Mutating a nanobody against a bacterial DUF4258 domain-containing protein

The target, a DUF4258 domain-containing protein from bacteria: MKVLQQMRQAIRQQKYRISSHANDEMADDFLEAADIENIIFTGKIMRKFTHDPRGARYEVLGDTMDSRRAYAVCRLLASGTFLIITAYVEEKR

The starting binder, a nanobody (VHH): QVQLQESGGGLVQPGGSLRLSCAASGRTLKDAPMSWFRQAPGKEREFVATAAGFSSSTFYADSVQGRFTVSRDNAKNTVYLQMNSLKPEDTAVYYCAIRYVDDDGVLYEYWGQGTQVTVSS

Predicted starting complex, target first:
């Protein structure tokens, strides 16, 4: 199963978590959980870091529910849990 | 290839209602959100509402919150925008759009041709 498909499946199954740090960063950009879910379902993996012992780390760029471009930085844990590490709106221009 | 076709626009009095439809044809776009935008003459296109694909989540621009409702009929591959309590400021061409990246990382972006909504006495 492709990595993006695994992320999307984890969201469909509600087998994902948003870290306390991610919640703080999301508040600054007026992002809610639905925005994170939408970023993953509309977005593309822009970077990956596969040598992290805590699990592979991914940066996904997609759309919020209000059509802003935003990143979700996330990790697939060895347990199969999908963890949102942080999220923020792409460059404010 | 996907084609989006809006319908349901027209002329209505202030306070009236209209229901717009956006039918998607071609490949099935499971889990892709569908969004509504509008553009009044001489103005930039603005976001109106989104219906998520994978869930029942919806989101609305502040200017339409409480008056507009977006919904989906997955059997018909169609998204609706129920517009109530219409105001002259809602006059615009309304577009539906899909933007998503598939599981293989390929970006798809589709726009309909638009449907005119005119609110005037």
């Amino acid at each position: 199963m492709k990595v993006l498909q695994q992320m999307r499946q984890a969201i469909r199954q509600q087998k994902y978590r948003i870290s306390s740090h991610a919640n703080d960063e999301m508040a600054d950009d007026f992002l809610e959980a639905a925005d994170i879910e939408n970023i993953i379902f509309t977005g593309k993996i822009m970077r990956k870091f596969t040598h992290d012992p805590r699990g592979a780390r991914y940066e996904v760029l997609g759309d919020t529910m209000d059509s802003r471009r935003a990143y979700a930085v996330c990790r697939l844990l060895a347990s199969g849990t999908f963890l949102i590490i942080t999220a923020y709106v792409e460059e404010k221009r | 290839q996907v084609q989006l076709q809006e319908s349901g626009g027209g002329l209505v009095q202030p306070g009236g209602s209209l229901r717009l439809s956006c039918a998607a044809s071609g490949r099935t776009l499971k889990d892709a959100p569908m969004s509504w935008f509008r553009q009044a003459p001489g103005k930039e296109r603005e976001f109106v509402a989104t219906a998520a694909g994978f869930s029942s989540s919806t989101f609305y621009a502040d200017s339409v919150q409480g008056r507009f409702t977006v919904s989906r009929d997955n059997a018909k591959n169609t998204v609706y925008l129920q517009m109530n309590s219409l105001k002259p400021e809602d006059t615009a061409v309304y577009y539906c759009a899909i933007r998503y990246v598939d599981d293989d990382g390929v970006l798809y972006e589709y726009w309909g041709q638009g449907t005119q909504v005119t609110v005037s006495s």

The site spans target helices carrying R8, R12, N38 and F41, a strand at K44 and I45, and the stretch from D63 to R69. The nanobody's CDR1 lies against the helices, while CDR2 and the framework gather around target M65, D66 and S67. CDR3 forms salt bridges with target K2, R8 and D63. Residues are numbered sequentially along each chain, not by an antibody scheme.

Every structure and outcome here is computed by a model, and none is measured in an assay. Each variant is compared with the parent sequence, the best design so far, and its mutations are carried forward only if it is predicted to be better.

1. G105->N + V106->E is expected to help. Binder G105 only grazes target K44, whereas the asparagine rests against target L4, K44 and I45. Its backbone hydrogen-bonds to K44 and its side chain to the backbone of I45, a natural use of an amide beside a strand. Elsewhere, binder F47 gains contact with target S67, and binder V101 loses a backbone hydrogen bond with target T42. Position 106 makes no lasting contact before or after, so N105 is the likelier contributor, though the two are not tested apart. This variant becomes the parent sequence.

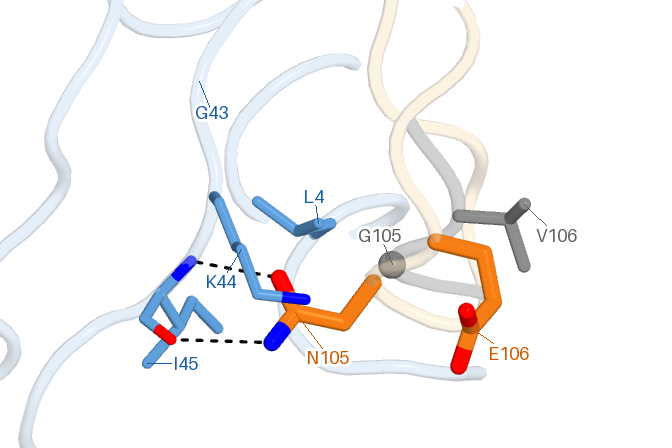
G105->N + V106->E beside target L4, G43, K44 and I45, with old side chains in gray, new ones in orange and target residues in blue. Here and below, any dashes link polar atoms that lie close in one sampled model; the discussion ignores those that don't recur across predictions.

2. T28->Y + F59->R is predicted to be strongly beneficial. Like the phenylalanine, binder R59 lies against target M65 and D66, but it adds salt bridges to target E32 and D35. A long, positive side chain plausibly suits this acidic patch, despite the like charge of target R68 nearby. Binder position 28 has no stable contact in either form, though a contribution cannot be excluded. Both mutations join the parent sequence.

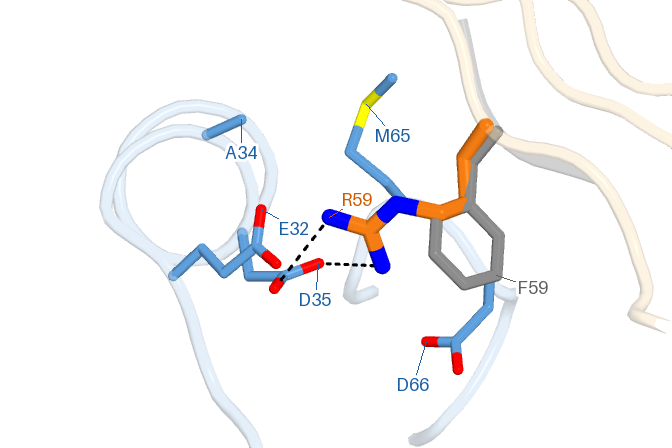
F59->R among target E32, A34, D35, M65 and D66.

3. A52->N + F54->S is predicted to be neutral. Binder position 52 still touches target M65, while the small serine at 54 keeps target F41 and gives up E37 and N38. Binder L29 gains contacts with target R8 and F41, and binder V101 a backbone hydrogen bond with F41, although binder N105 loses its bond to target K44. The gains may offset the losses. The parent sequence stays as it is.

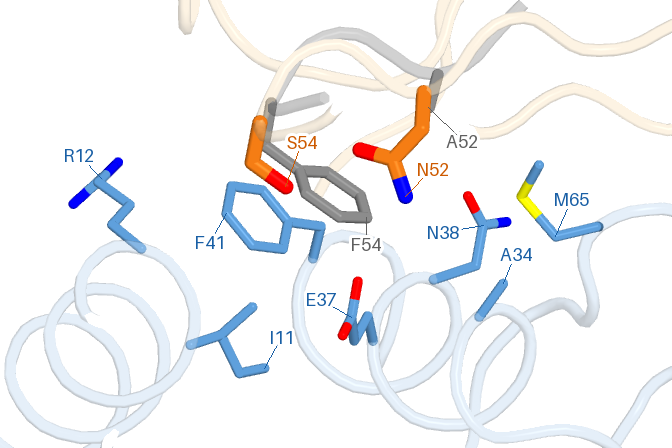
A52->N + F54->S near target E37, N38, F41 and M65.

4. D31->G + T50->S is expected to hurt. Glycine at binder position 31 removes the salt bridge to target R12 and most of the contact with target F41. Serine at 50 preserves the hydrogen bond to the backbone of target M65 but, lacking threonine's methyl group, no longer nestles against that residue. Either loss could be responsible, and neither mutation is kept.

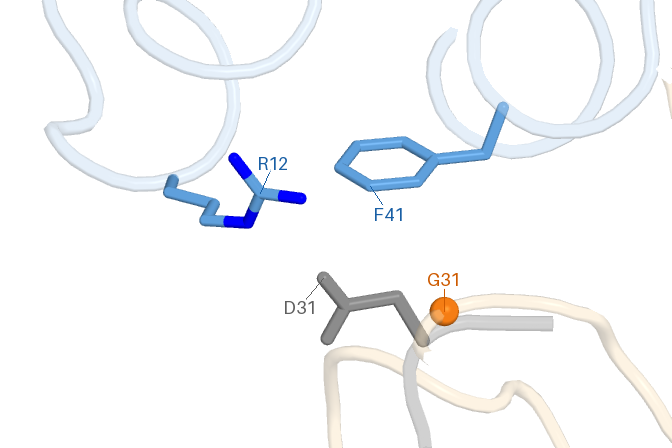
D31->G next to target R12 and F41.

5. P33->Y + R59->M makes the nanobody far less likely to bind, by the model. In the parent sequence, P33 sits against target N38 and T42, and R59 pairs with target E32 and D35. The variant cannot be placed reliably on the target, so its contacts are unknown. Tyrosine may be too bulky for the proline's place, and methionine offers the acidic patch no charge.

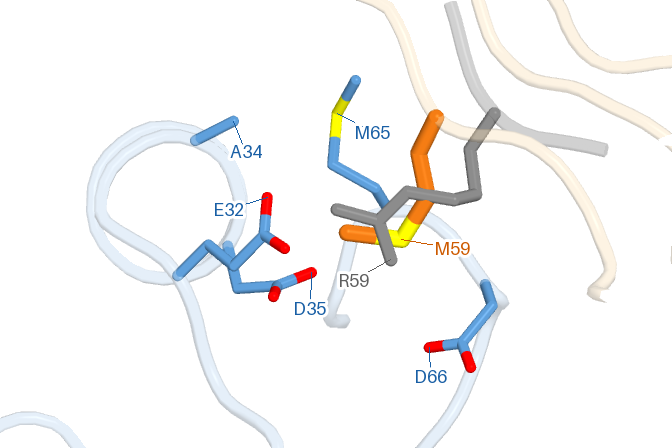
R59->M with target E32, D35, M65 and D66.

6. R59->K + N105->Q leaves predicted binding about the same, and the parent sequence stands. Binder K59 keeps the contacts with target M65 and D66 but forms neither salt bridge, which suggests that positive charge near the patch may be enough. Binder Q105 loses the contact with target L4 and the hydrogen bond to target K44, yet its amide still bonds to the backbone of target I45. That bond may be the more important one.

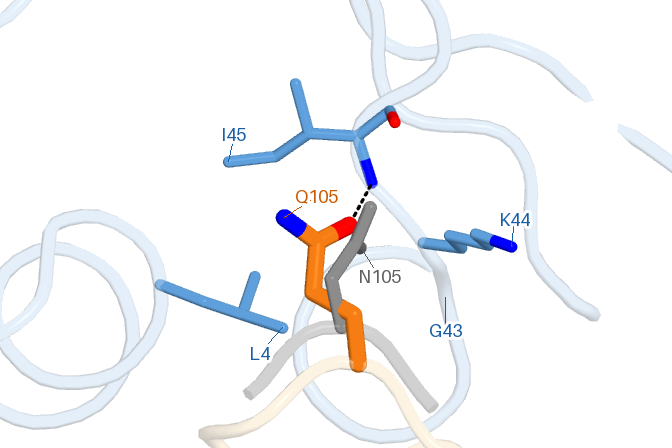
N105->Q beside target L4, G43, K44 and I45.

7. Y100->V + D103->E is predicted to be deleterious. Binder D103 hydrogen-bonds to target Q5 and forms a salt bridge with target R8. Glutamate has the same charge but makes neither interaction, bonding instead through its backbone to target K2, so side-chain length seems to matter here. Binder Y100 only brushes target F41 and T42, and valine has no lasting contact, but this mutation could still affect the shape of CDR3.

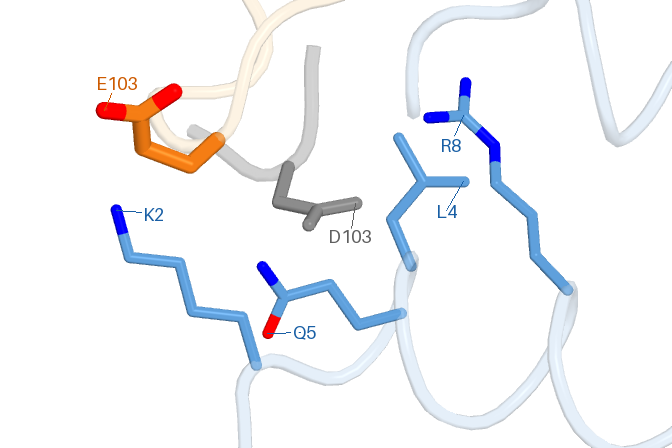
D103->E near target K2, L4, Q5 and R8.

8. R99->S + Y100->D is expected to hurt badly. Binder R99 forms a salt bridge with target D63 and lies against target R69 despite their like charges. The model finds no dependable arrangement for the variant, so any explanation is tentative. A short, uncharged serine cannot replace that salt bridge, and aspartate at 100 puts a negative charge where an aromatic ring sits in the parent sequence.

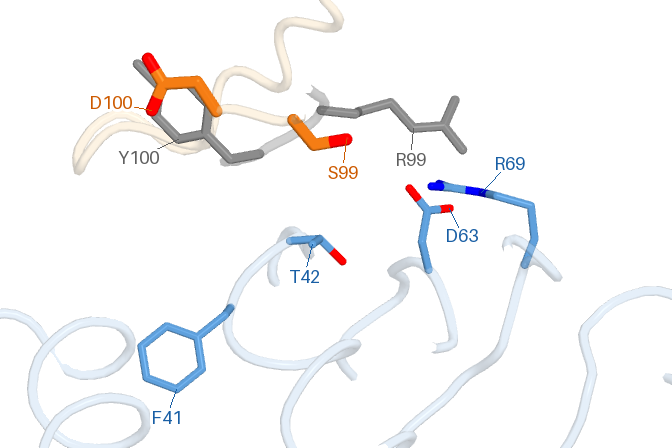
R99->S + Y100->D with target F41, T42, D63 and R69.

9. With D103->H + N105->Y, the nanobody is less likely to bind, by the model. Binder H103 still touches target Q5 but loses the hydrogen bond to it and the salt bridge to target R8. Binder Y105 leans on target L4 and I45 without either of the asparagine's hydrogen bonds. Binder V101 regains its backbone bond with target T42, which apparently does not make up for the polar interactions lost.

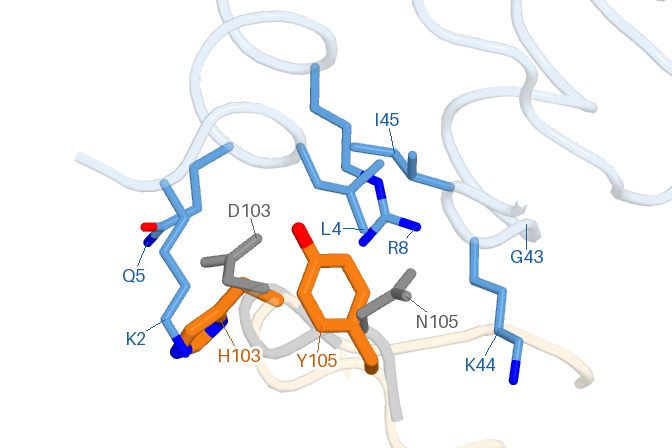
D103->H + N105->Y beside target L4, Q5, R8, K44 and I45.

10. A52->S + N105->D is predicted to be deleterious. Serine at binder position 52 keeps only a faint contact with target M65. Aspartate at 105 touches target K44 alone and makes neither hydrogen bond. It has nearly the shape of asparagine but lacks the amide's hydrogen-bond donor, which could explain the lost bond to the backbone of target I45. The share of each mutation is unresolved.

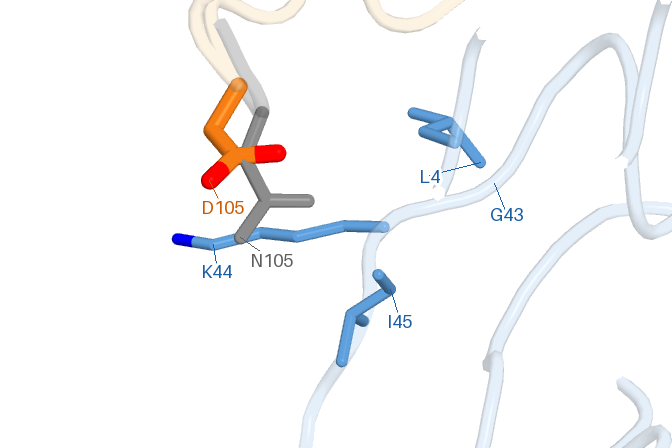
N105->D next to target L4, G43, K44 and I45.

11. R59->F + Y100->W is expected to hurt. Restoring the starting phenylalanine at binder position 59 preserves the contacts with target M65 and D66 but removes the charge that faces target E32 and D35. Tryptophan at 100 skims target F41 and T42 much as tyrosine does. The visible difference is therefore at 59, consistent with a preference for positive charge, although the larger ring at 100 may carry its own cost.

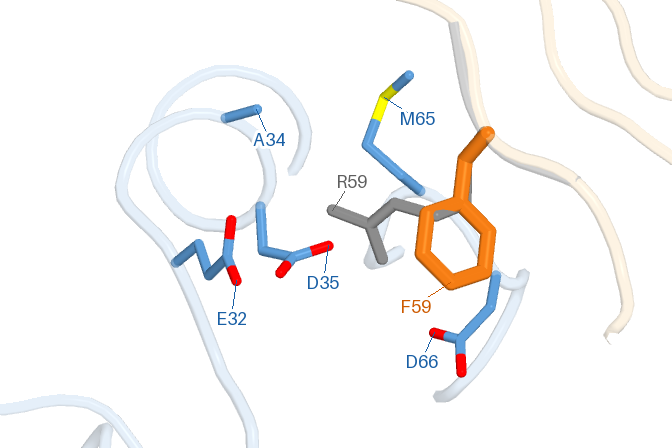
R59->F among target E32, A34, D35, M65 and D66.

12. For S57->G + R99->L, the prediction is strongly deleterious. Binder S57 has only glancing contact with target A34 and M65, whereas R99 supplies the salt bridge to target D63. No trustworthy complex emerges for the variant. Leucine cannot pair with an acidic side chain, which is a plausible cause, and glycine may also make CDR2 more flexible.

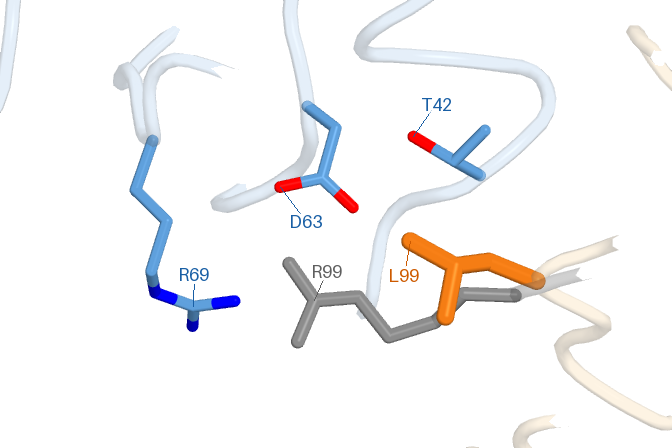
R99->L near target T42, D63 and R69.

13. R59->F + N105->G makes binding much less likely, by the model. Both binder positions return to their starting residues: F59 loses the salt bridges to target E32 and D35, and G105 loses the hydrogen bonds to target K44 and I45. The variant differs from the starting design only by Y28 and E106, so those two alone cannot sustain the predicted gains of the parent sequence.

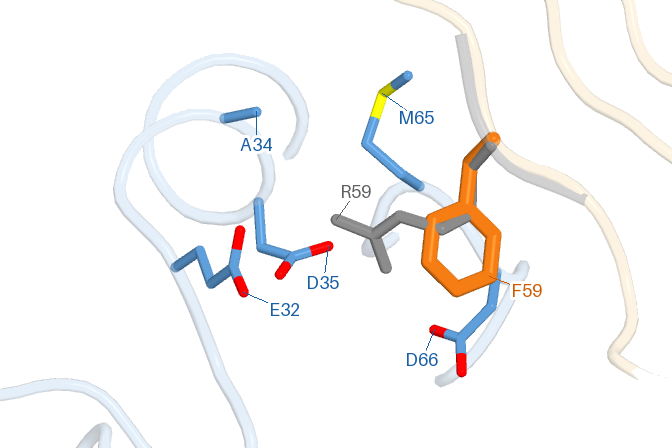
R59->F with target E32, D35, M65 and D66.

14. R59->N + V101->L is expected to hurt severely. In the parent sequence, V101 fits against target T42, G43 and K44, and its backbone hydrogen-bonds to target R8. The variant's placement is too uncertain to yield new contacts. The larger leucine might crowd this surface, while asparagine at 59 has neither arginine's reach nor its charge for target E32 and D35.

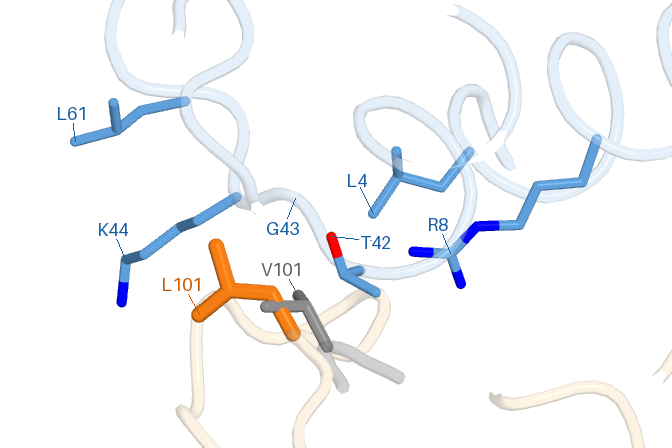
V101->L, overlaid on the parent sequence's pose, near target R8, T42, G43 and K44.

15. T50->F + D103->K is predicted to be highly deleterious. Binder F50 touches target N38 and M65 but has no hydroxyl to bond with the M65 backbone. Its bulk may also displace its neighbors, since binder D31, P33 and A52 lose their contacts with target F41, N38 and M65, respectively. Binder K103 still touches target Q5 but loses the hydrogen bond, and its reversed charge rules out the salt bridge with target R8.

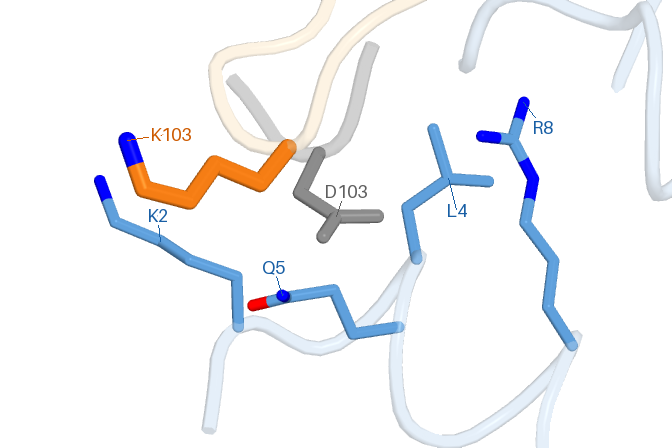
D103->K beside target K2, L4, Q5 and R8.

16. R99->L + Y100->T leaves the nanobody far less likely to bind, by the model. The mutations remove the binder's charged partner for target D63 and the ring lying lightly against target F41 and T42. There is no reliable structure from which to read new contacts. All the variants that replace R99 fare this way, which points to the arginine, though each also carries a second mutation.

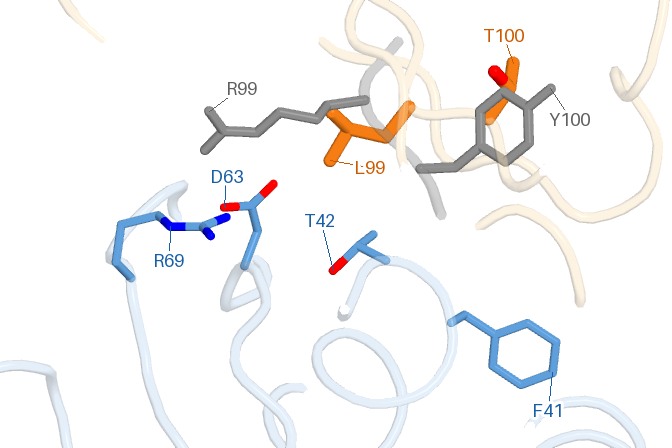
R99->L + Y100->T, overlaid on the parent sequence's pose, with target F41, T42, D63 and R69.

The best design overall is variant 2, which carries T28->Y + F59->R + G105->N + V106->E. Its interface is modelled with confidence, and it is predicted to be far more likely to bind than the starting design.

Its sequence: QVQLQESGGGLVQPGGSLRLSCAASGRYLKDAPMSWFRQAPGKEREFVATAAGFSSSTRYADSVQGRFTVSRDNAKNTVYLQMNSLKPEDTAVYYCAIRYVDDDNELYEYWGQGTQVTVSS

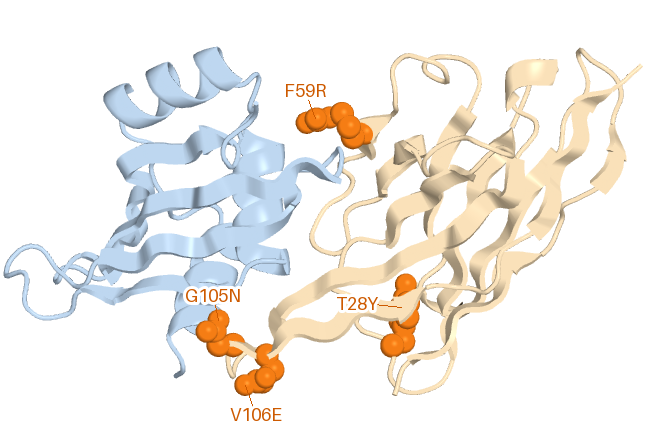
The whole final complex, with the target in pale blue, the binder in pale orange and the side chains that differ from the start as orange spheres.

Against this target, the predictions favor matched charges and hydrogen bonds to exposed backbone. Because the mutations come in pairs, the preference at any one position is an inference. Binder position 59 does best with a long, positive side chain, arginine or apparently lysine, facing target E32 and D35. Position 105 favors an amide, asparagine or glutamine, that bonds to the backbone of target I45. The predictions also favor keeping binder R99 opposite target D63, binder D103 opposite target Q5 and R8, and binder D31 opposite target R12.

Compact binder residues fill the space between these polar contacts: T50 and A52 on target M65, and P33 and V101 around target T42. Binder position 54 appears more tolerant, and 52 also accepts asparagine when paired with S54. The changes to avoid, by the model, are removing the positive charge at binder 59 or 99, replacing the aspartate at 103 even with glutamate, giving up the amide at 105, and adding bulk at 33, 50 or 101.